Changes to a minibinder against Septicolysin

Target, Septicolysin: MKLAEALLLRRDLNNRLFQLRNEISSSVLVQEGDTLDRSITELFKEYDEINQQYSELVVAINRKNATASLADSALLLMEALEQREQLRRKHALLTQALDETKAAPRMGRNEIRLVRTIDTKTLTEQLNATAKQLRELDGKIQQTNWLVDL

Starting binder, 92 residues: HHHYHGHMIKADQLDYVAEEGEDISKELSKAYERIEAGESSGGEADEAEAKALTEKLYKLDAVLQAIMSSDAPEDAEVDSEDFIKSVEEELQ

The predicted pose of the binder on its target:
């Protein structure tokens, strides 16, 4: 299967584990005279099977991220994924900094003037450059997920 | 390319989408090679092509997500021509 498929399967298996946990929790006690659609033994058996599949998939994905390269690059997928997070953090910082320069009152405490230490054009240019780098890296990660077999 | 029956189960749909994703990703690699090598000729057109191919991959990820999140039985059949057409329309 492609890595793109494996990532979605991992999410699906995690959701099924959550659903099974909730069904088991609601099934351990029933009103006298009521019956379950599935036995509690069958529910626990299915949970164990899905939990094993989930764990094997998580390990396989993590191992692949540590060994496969980003498309057309020597960069490992795990390194690319962390670089994307680095760019996301910087994008968030620049967004907040720009918002503070636009939303700040002209006067601070005790009526002392507020002055900018960086202009909004500089913040906007850095934000746009970071956003472009983030889109380009994310696109290459997306491309790689379709090229790499798990 | 795989041959698909007149009907497709979930596994056939997933195989079709995987092949499309791989084909688009290989085209995208060729576009990037032209951008790096041919910055002196047609670089803007190659960048526009790379963007369009990347957008197709994001749309294909949404198609994959819809197939995998379907409540239909695994052996439920869909018409191959209808499925392929629906994927092609989504990628436009």
């Amino acid at each position: 299967m492609k890595l793109a498929e494996a990532l979605l399967l991992r999410r699906d298996l995690n959701n099924r584990l959550f659903q099974l946990r909730n069904e088991i929790s609601s099934s351990v006690l029933v009103q006298e005279g009521d019956t379950l659609d599935r036995s509690i033994t069958e529910l626990f058996k299915e949970y164990d099977e899905i939990n094993q599949q989930y764990s094997e998939l998580v390990v396989a994905i993590n191992r692949k991220n540590a060994t496969a390269s980003l498309a057309d690059s020597a960069l490992l997928l795990m390194e690319a994924l962390e670089q994307r997070e680095q760019l996301r953090r910087k994008h968030a910082l620049l967004t907040q900094a720009l918002d503070e320069t636009k939303a700040a009152p002209r006067m601070g405490r005790n009526e002392i003037r507020l002055v900018r230490t960086i202009d909004t054009k500089t913040l906007t240019e850095q934000l746009n450059a970071t956003a472009k780098q983030l889109r380009e890296l994310d696109g290459k990660i997306q491309q790689t997920n379709w090229l790499v077999d798990l | 390319h795989h041959h698909y029956h007149g009907h497709m189960i979930k596994a056939d749909q997933l195989d079709y989408v995987a092949e499309e994703g791989e084909d688009i990703s290989k085209e995208l690699s060729k576009a990037y090679e032209r951008i790096e090598a041919g910055e002196s000729s047609g670089g803007e057109a190659d960048e526009a092509e790379a963007k369009a191919l990347t957008e197709k991959l994001y749309k294909l990820d949404a198609v994959l997500q819809a197939i995998m999140s379907s409540d239909a039985p695994e052996d439920a059949e869909v018409d191959s021509e209808d499925f392929i057409k629906s994927v092609e329309e989504e990628l436009q």

The site spans two helical stretches of the target. One carries Leu8 and Leu9 among charged residues such as Glu5 and Arg11. The other runs from Asp138 through Gln142 and Gln143 to Trp146 and Leu147, while loops supply Lys2 and Asp72. The binder meets this surface with its helices 1 and 2.

Every structure and binding outcome here is a computer prediction, and none is measured. Each design is built on the baseline, the best design so far, and compared with it.

Design 1. What does p.Leu64Val do in helix 2, where the binder's leucine rests against target Ala4, Glu5, Leu8 and Trp146? Prediction: A large loss is predicted, and the baseline stays. The model finds no reliable placement for the binder. Valine's shorter reach may matter in this starting sequence, but there are no contacts to confirm it.

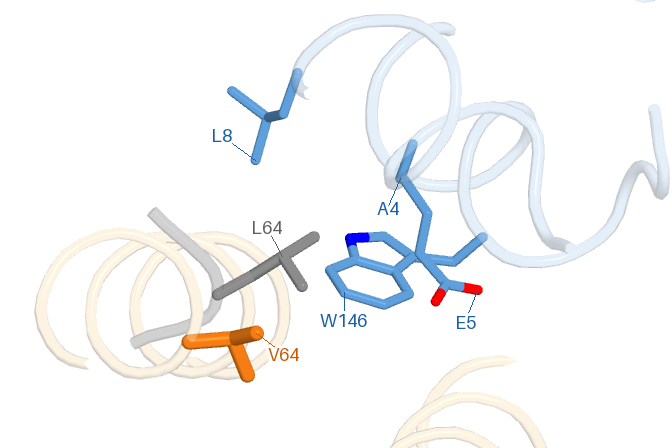
Close-up of p.Leu64Val overlaid on the baseline pose, with the old side chain gray, the new one orange, and target Ala4, Glu5, Leu8 and Trp146 blue. In every panel, a dashed line is a polar contact in that particular model; the discussion ignores those that don't recur across predictions.

Design 2. Binder Gly21, in helix 1, only grazes target Trp146. How does p.Gly21Asn fare? Prediction: It is expected to hurt badly and is dropped. No dependable complex emerges. Glycine has no side chain, so adding one may crowd the tryptophan ring.

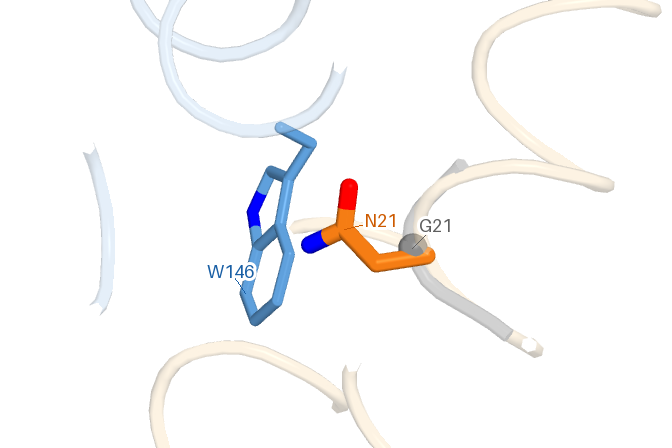
The p.Gly21Asn change overlaid on the baseline pose, beside target Trp146.

Design 3. What follows from p.Tyr32Leu with p.Glu88Leu? Binder Tyr32, in helix 1, leans on target Lys140, while Glu88, in its helix 3, has no consistent partner on the target. Prediction: The pair is predicted to weaken binding greatly and is set aside. The binding arrangement is uncertain. Losing the ring against the lysine is the likelier cause, though neither change is tested alone.

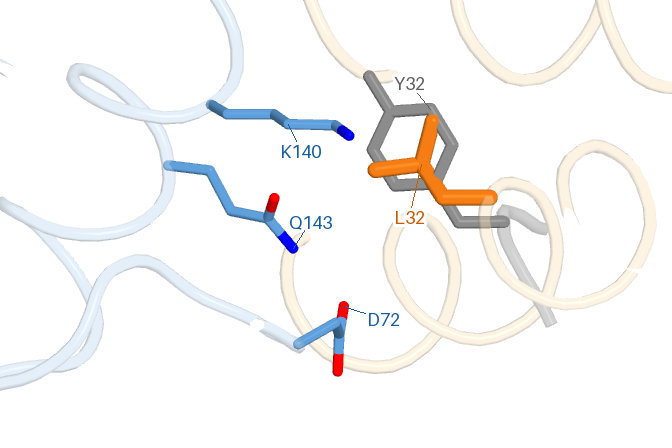
The p.Tyr32Leu change overlaid on the baseline pose, with target Asp72, Lys140 and Gln143.

Design 4. In binder helix 1, Glu22 forms a salt bridge with target Lys2, and Lys26 brushes target Leu147. What if p.Glu22Ala and p.Lys26Gln are combined? Prediction: They are predicted to be very damaging, so neither is kept. The binder cannot be placed with confidence. Alanine cannot form the salt bridge, which may account for part of the loss.

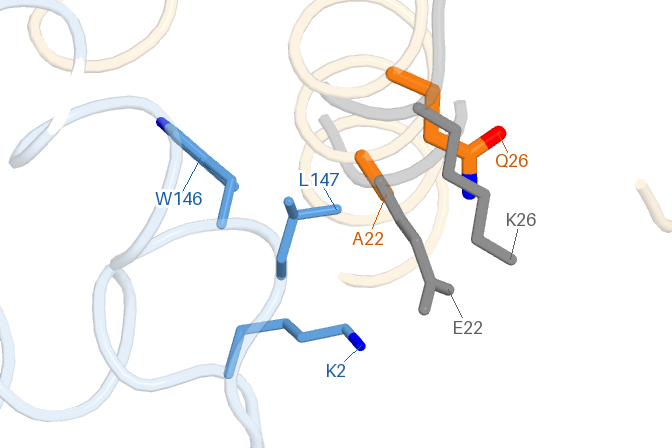
Changes p.Glu22Ala and p.Lys26Gln, with target Lys2, Trp146 and Leu147.

Design 5. How does p.Met68Tyr affect helix 2, where the binder's methionine lies on target Leu8 and Leu9? Prediction: It is predicted to diminish binding sharply, leaving the baseline unchanged. There is no trustworthy pose to inspect. A rigid ring may be harder than flexible methionine to accommodate in this particular sequence.

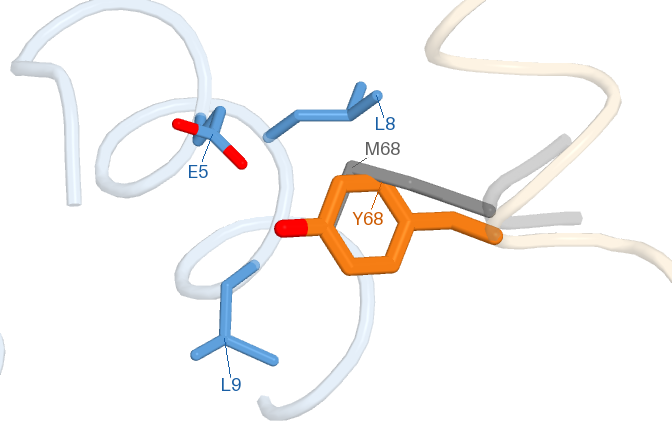
The p.Met68Tyr change beside target Glu5, Leu8 and Leu9.

Design 6. What comes of p.Ser25Ala with p.Gln65Tyr? Binder Ser25, in helix 1, hydrogen-bonds with target Gln143 and touches Leu147; binder Gln65, in helix 2, meets target Arg11. Prediction: A large predicted gain makes this the new baseline. Ala25 loses serine's bond to the target Gln143 backbone but keeps its own backbone bond and the Leu147 contact. Tyr65 lies across target Leu8, Arg11 and Asp12 and hydrogen-bonds to Asn15. Elsewhere, binder Asp61 reaches target Leu8, while binder Val17 leaves target Trp146. The tyrosine's broad ring and polar tip plausibly suit this mixed surface, although the two changes share the credit.

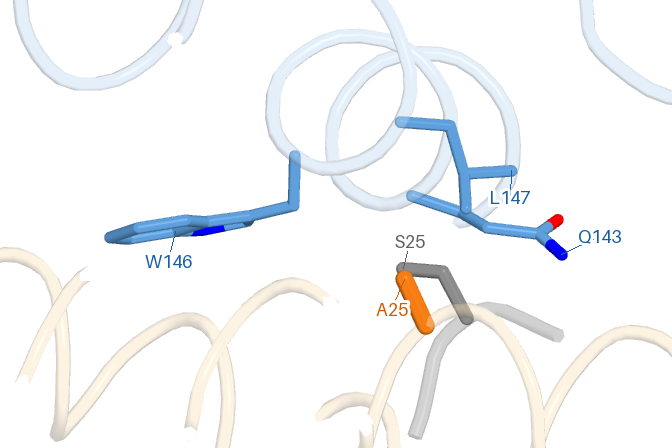
The p.Ser25Ala change with target Gln143, Trp146 and Leu147.

Design 7. Binder Leu57, in helix 2, contacts target Gln142, Gln143 and Trp146, with a backbone hydrogen bond to Gln142. What happens when p.Leu57Met joins p.Tyr65Glu, which replaces the ring over target Leu8, Arg11 and Asp12? Prediction: The pair is expected to hurt and is not retained. Met57 adds contact with target Gly139 but lacks the backbone bond, and Glu65 makes only a salt bridge to target Arg11. That charge pair may not repay the lost packing and hydrogen bonds.

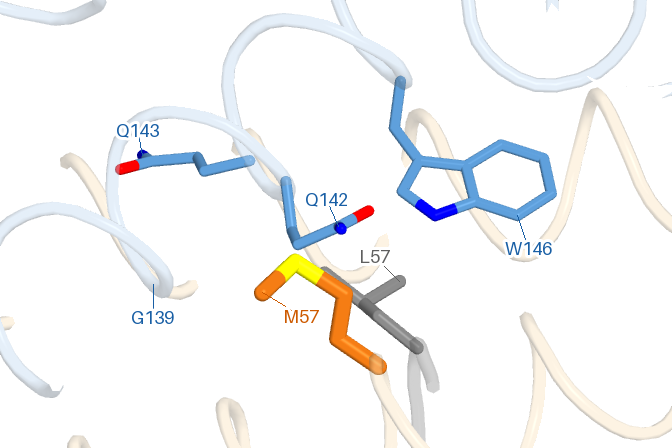
The p.Leu57Met change among target Gly139, Gln142, Gln143 and Trp146.

Design 8. What is the effect of p.Ala25Val, where the binder's alanine touches target Leu147 and bonds through its backbone to Gln143? Prediction: Binding is predicted to weaken, so alanine stays. Valine touches target Gln143, Trp146 and Leu147, but the backbone bond disappears, as does the salt bridge from binder Glu22 to target Lys2. The branched side chain probably nudges helix 1 out of position.

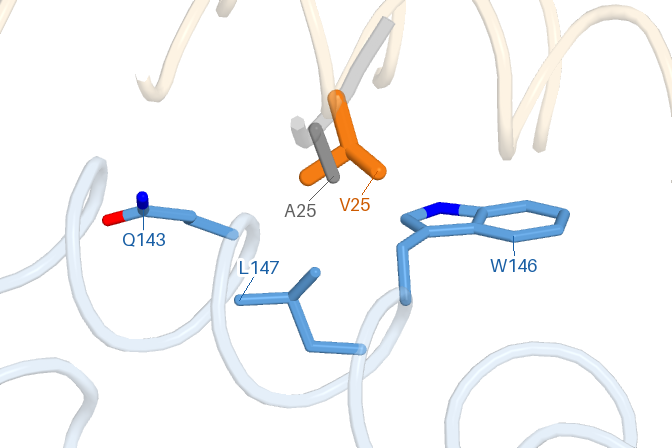
The p.Ala25Val change beside target Gln143, Trp146 and Leu147.

Design 9. Binder Leu28 and Tyr32, in helix 1, both meet target Gln143, and the tyrosine also meets Lys140. How do p.Leu28Asn and p.Tyr32Asn fare? Prediction: A heavy predicted loss rules the pair out. The model settles on no convincing complex. Short, polar asparagines probably cannot supply the packing surface of the residues they replace.

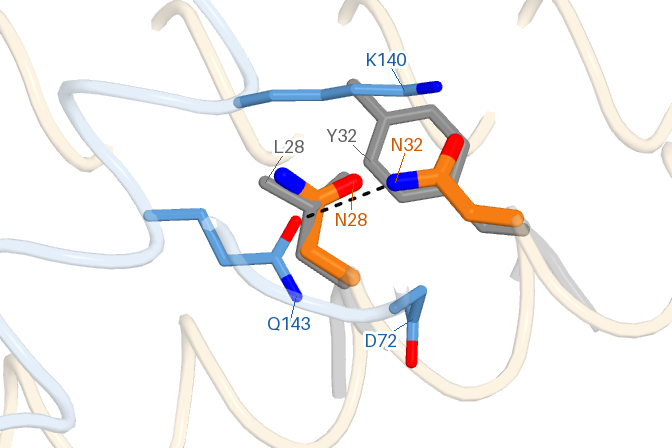
Changes p.Tyr32Asn and p.Leu28Asn, with target Asp72, Lys140 and Gln143.

Design 10. What does p.Gly21Phe do at the binder glycine that skims target Trp146? Prediction: It is predicted to be highly damaging, and glycine remains. No reliable pose results. Aromatic rings can stack, but the losses with both asparagine and phenylalanine suggest there is little room here.

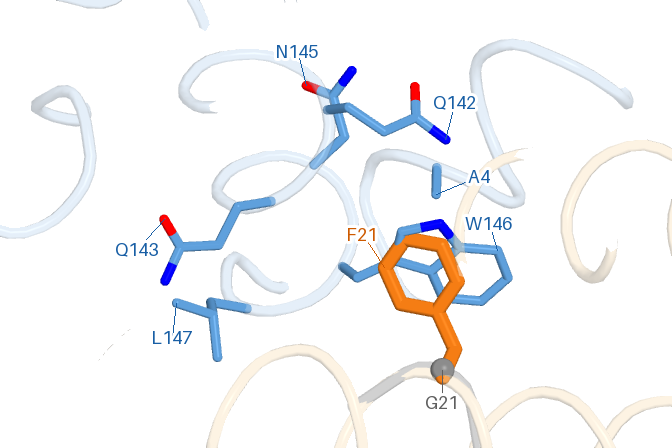
The p.Gly21Phe change overlaid on the baseline pose, with target residues including Ala4, Trp146 and Leu147.

Design 11. In helix 2, binder Tyr58 hydrogen-bonds to target Asp138 and touches Gln142, while binder Met68 covers target Glu5, Leu8 and Leu9. What about p.Tyr58Arg with p.Met68His? Prediction: The pair is predicted to be tolerated, with essentially no difference, and the baseline stands. Arg58 forms a salt bridge with target Asp138 and still touches Gln142. His68 hydrogen-bonds to target Glu5 and keeps Leu8, but loses Leu9. New polar contacts may roughly offset the lost packing.

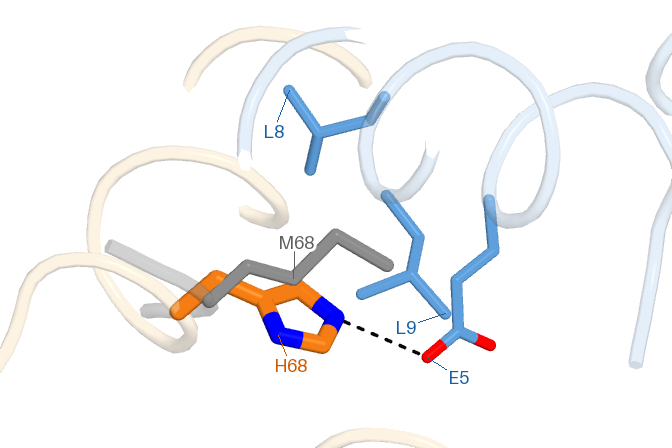
The p.Met68His change with target Glu5, Leu8 and Leu9.

Design 12. How does the binder respond to p.Leu28Tyr and p.Tyr65Met, replacing the leucine on target Gln143 and the tyrosine on target Leu8, Arg11, Asp12 and Asn15? Prediction: Together they are predicted to diminish binding greatly and are discarded. Tyr28 adds contact with target Lys140, but Met65 holds only target Leu8 and Arg11. Binder Asp61 also loses a hydrogen bond to target Trp146. Reduced coverage at position 65, extra bulk at 28, or both could be responsible.

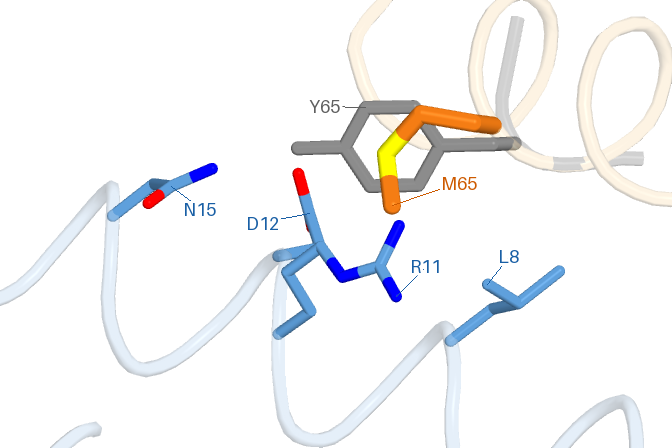
The p.Tyr65Met change beside target Leu8, Arg11, Asp12 and Asn15.

Design 13. What results from p.Leu57Gly with p.Tyr58Phe? The binder's leucine sits against target Gln142, Gln143 and Trp146, and its tyrosine bonds to target Asp138. Prediction: A steep loss is predicted, and neither change goes forward. The binder's position is unresolved. Glycine removes packing and tends to loosen helices, while phenylalanine lacks the hydrogen-bonding hydroxyl, so either may contribute.

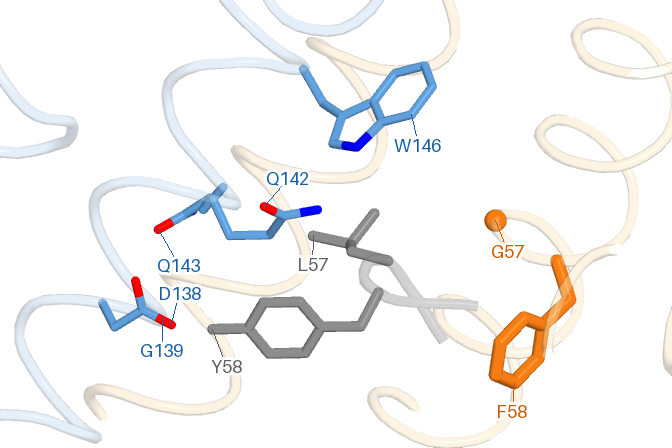
Changes p.Leu57Gly and p.Tyr58Phe overlaid on the baseline pose, with target Asp138, Gly139, Gln142, Gln143 and Trp146.

Design 14. Besides their ring contacts, binder Tyr58 and Tyr65 hydrogen-bond to target Asp138 and Asn15, respectively. What do p.Tyr58Gln and p.Tyr65Ala bring? Prediction: They are expected to hurt severely, so both tyrosines stay. Gln58 touches only target Gln142, and Ala65 only target Leu8. Losing hydrogen bonds to both target stretches, along with ring surface, is the likely reason.

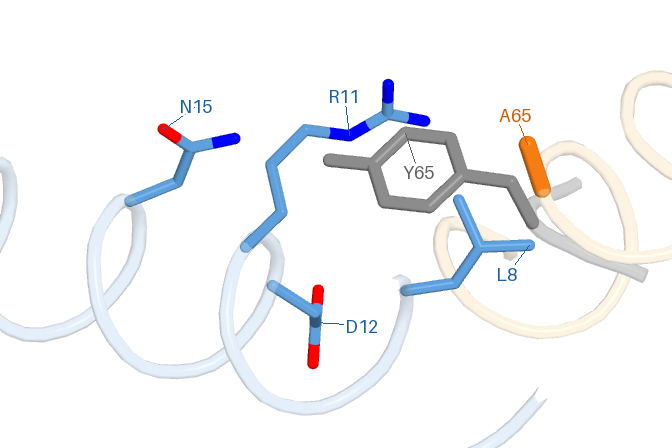
The p.Tyr65Ala change with target Leu8, Arg11, Asp12 and Asn15.

Design 15. Binder Ser29, in helix 1, hydrogen-bonds to target Gln143, and binder Met68 rests on target Glu5, Leu8 and Leu9. What follows from p.Ser29Gly with p.Met68Tyr? Prediction: The pair is predicted to boost binding and enters the baseline. Gly29 hardly reaches target Gln143, but binder Ala25 now packs against that residue, and binder Tyr32 meets target Gly139. Tyr68 keeps methionine's partners and adds target Asp12 and a backbone hydrogen bond to Arg16. Given its predicted loss in design 5, this tyrosine may depend on Gly29, or on the Ala25 and Tyr65 already in the binder.

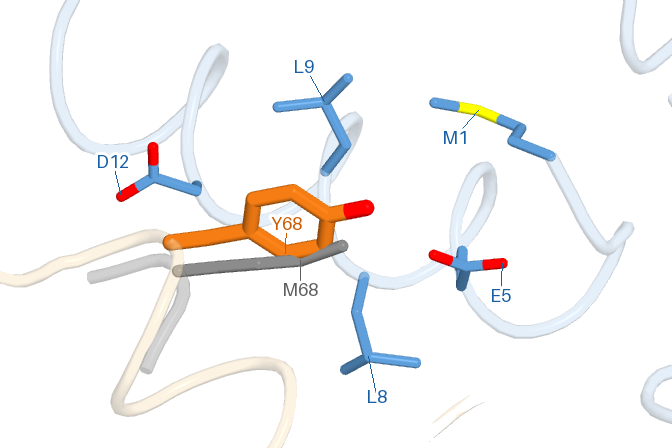
The p.Met68Tyr change among target Met1, Glu5, Leu8, Leu9 and Asp12.

Design 16. How does p.Leu57Trp fare where the binder's leucine lies against target Gln142 and Trp146? Prediction: It is predicted to weaken binding drastically, and leucine is retained. No credible placement is found. Tryptophan's double ring is probably too large for this space.

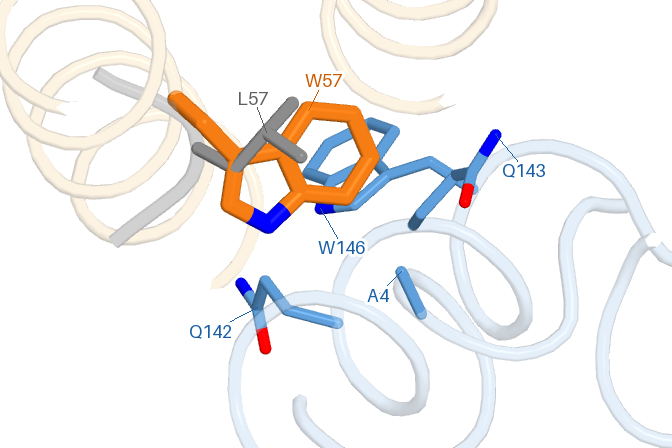
The p.Leu57Trp change overlaid on the baseline pose, with target Ala4, Gln142, Gln143 and Trp146.

Design 17. In helix 2, binder Thr54 touches target Gly139, a turn from the leucine on target Gln142 and Trp146. What if p.Thr54Ala accompanies p.Leu57Tyr? Prediction: The result is a large predicted loss, and the baseline holds. The modelled complex is too uncertain to interpret. Crowding at position 57 would agree with design 16, though removing the threonine may also matter.

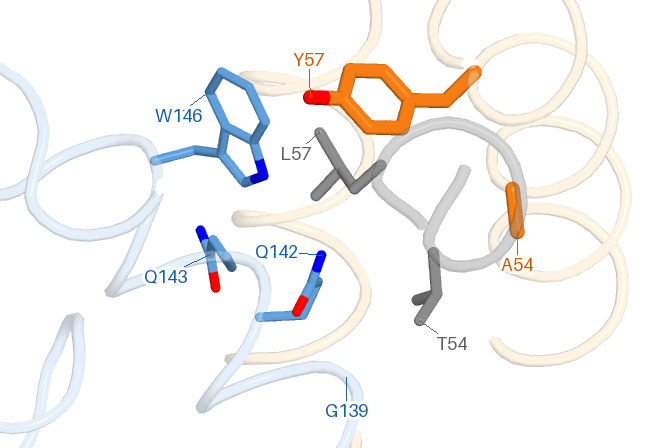
Changes p.Leu57Tyr and p.Thr54Ala overlaid on the baseline pose, with target Gly139, Gln142, Gln143 and Trp146.

Design 18. What does p.Leu64Val do in the present baseline, where the binder's leucine contacts target Glu5, Leu8 and Trp146? Prediction: It is predicted to be advantageous and is kept. Valine has the same partners, so the contacts do not explain the gain. The reversal from design 1 might mean that a smaller residue fits better once binder Tyr65 and Tyr68 also surround target Leu8.

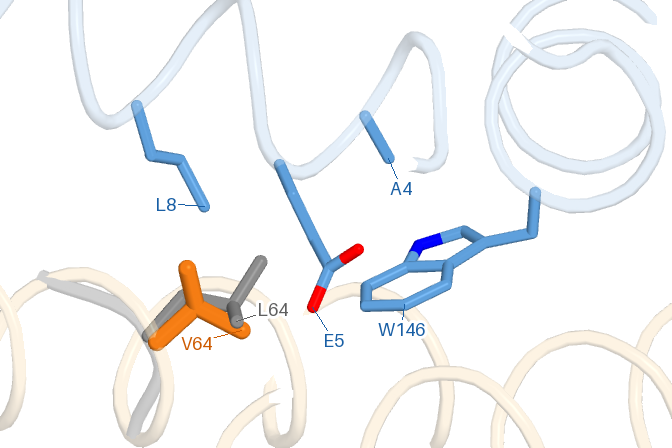
The p.Leu64Val change with target Ala4, Glu5, Leu8 and Trp146.

Design 18 is the best overall, combining p.Ser25Ala, p.Ser29Gly, p.Leu64Val, p.Gln65Tyr and p.Met68Tyr. It is predicted to bind far better than the start, and its interface is modelled with confidence.

Final binder: HHHYHGHMIKADQLDYVAEEGEDIAKELGKAYERIEAGESSGGEADEAEAKALTEKLYKLDAVVYAIYSSDAPEDAEVDSEDFIKSVEEELQ

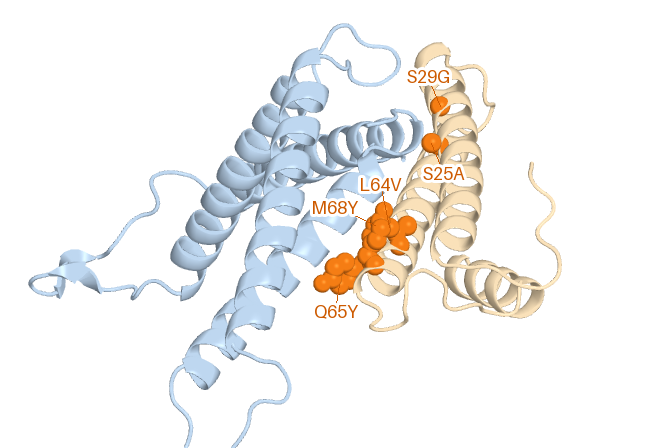
The whole final complex, with the target pale blue, the binder pale orange, and side chains that differ from the start as orange spheres.

What does this target want from a binder? In helix 1, the predictions favor small residues facing target Gln143, Trp146 and Leu147: Gly21, Ala25 and Gly29, the last two introduced only alongside other changes. They also favor keeping binder Leu28 and Tyr32 for packing, and Glu22 opposite target Lys2, though that evidence too comes from paired changes.

In helix 2, the predictions favor a medium-sized nonpolar leucine at 57 against target Gln142 and Trp146, and a hydrogen-bond donor at 58 that reaches target Asp138, either tyrosine or possibly arginine. Binder Val17, Leu60 and Asp61 complete the surroundings of target Trp146. Tyrosines at binder positions 65 and 68 cover target Leu8 and its polar neighbors, with compact Val64 beside them.

The predictions argue against added bulk at binder positions 21 and 25, large rings or glycine at 57, short polar residues at 28 and 32, and giving up the ring at 65. They favor Val64 and Tyr68 only in context, since each is a large predicted loss when placed alone in the starting binder.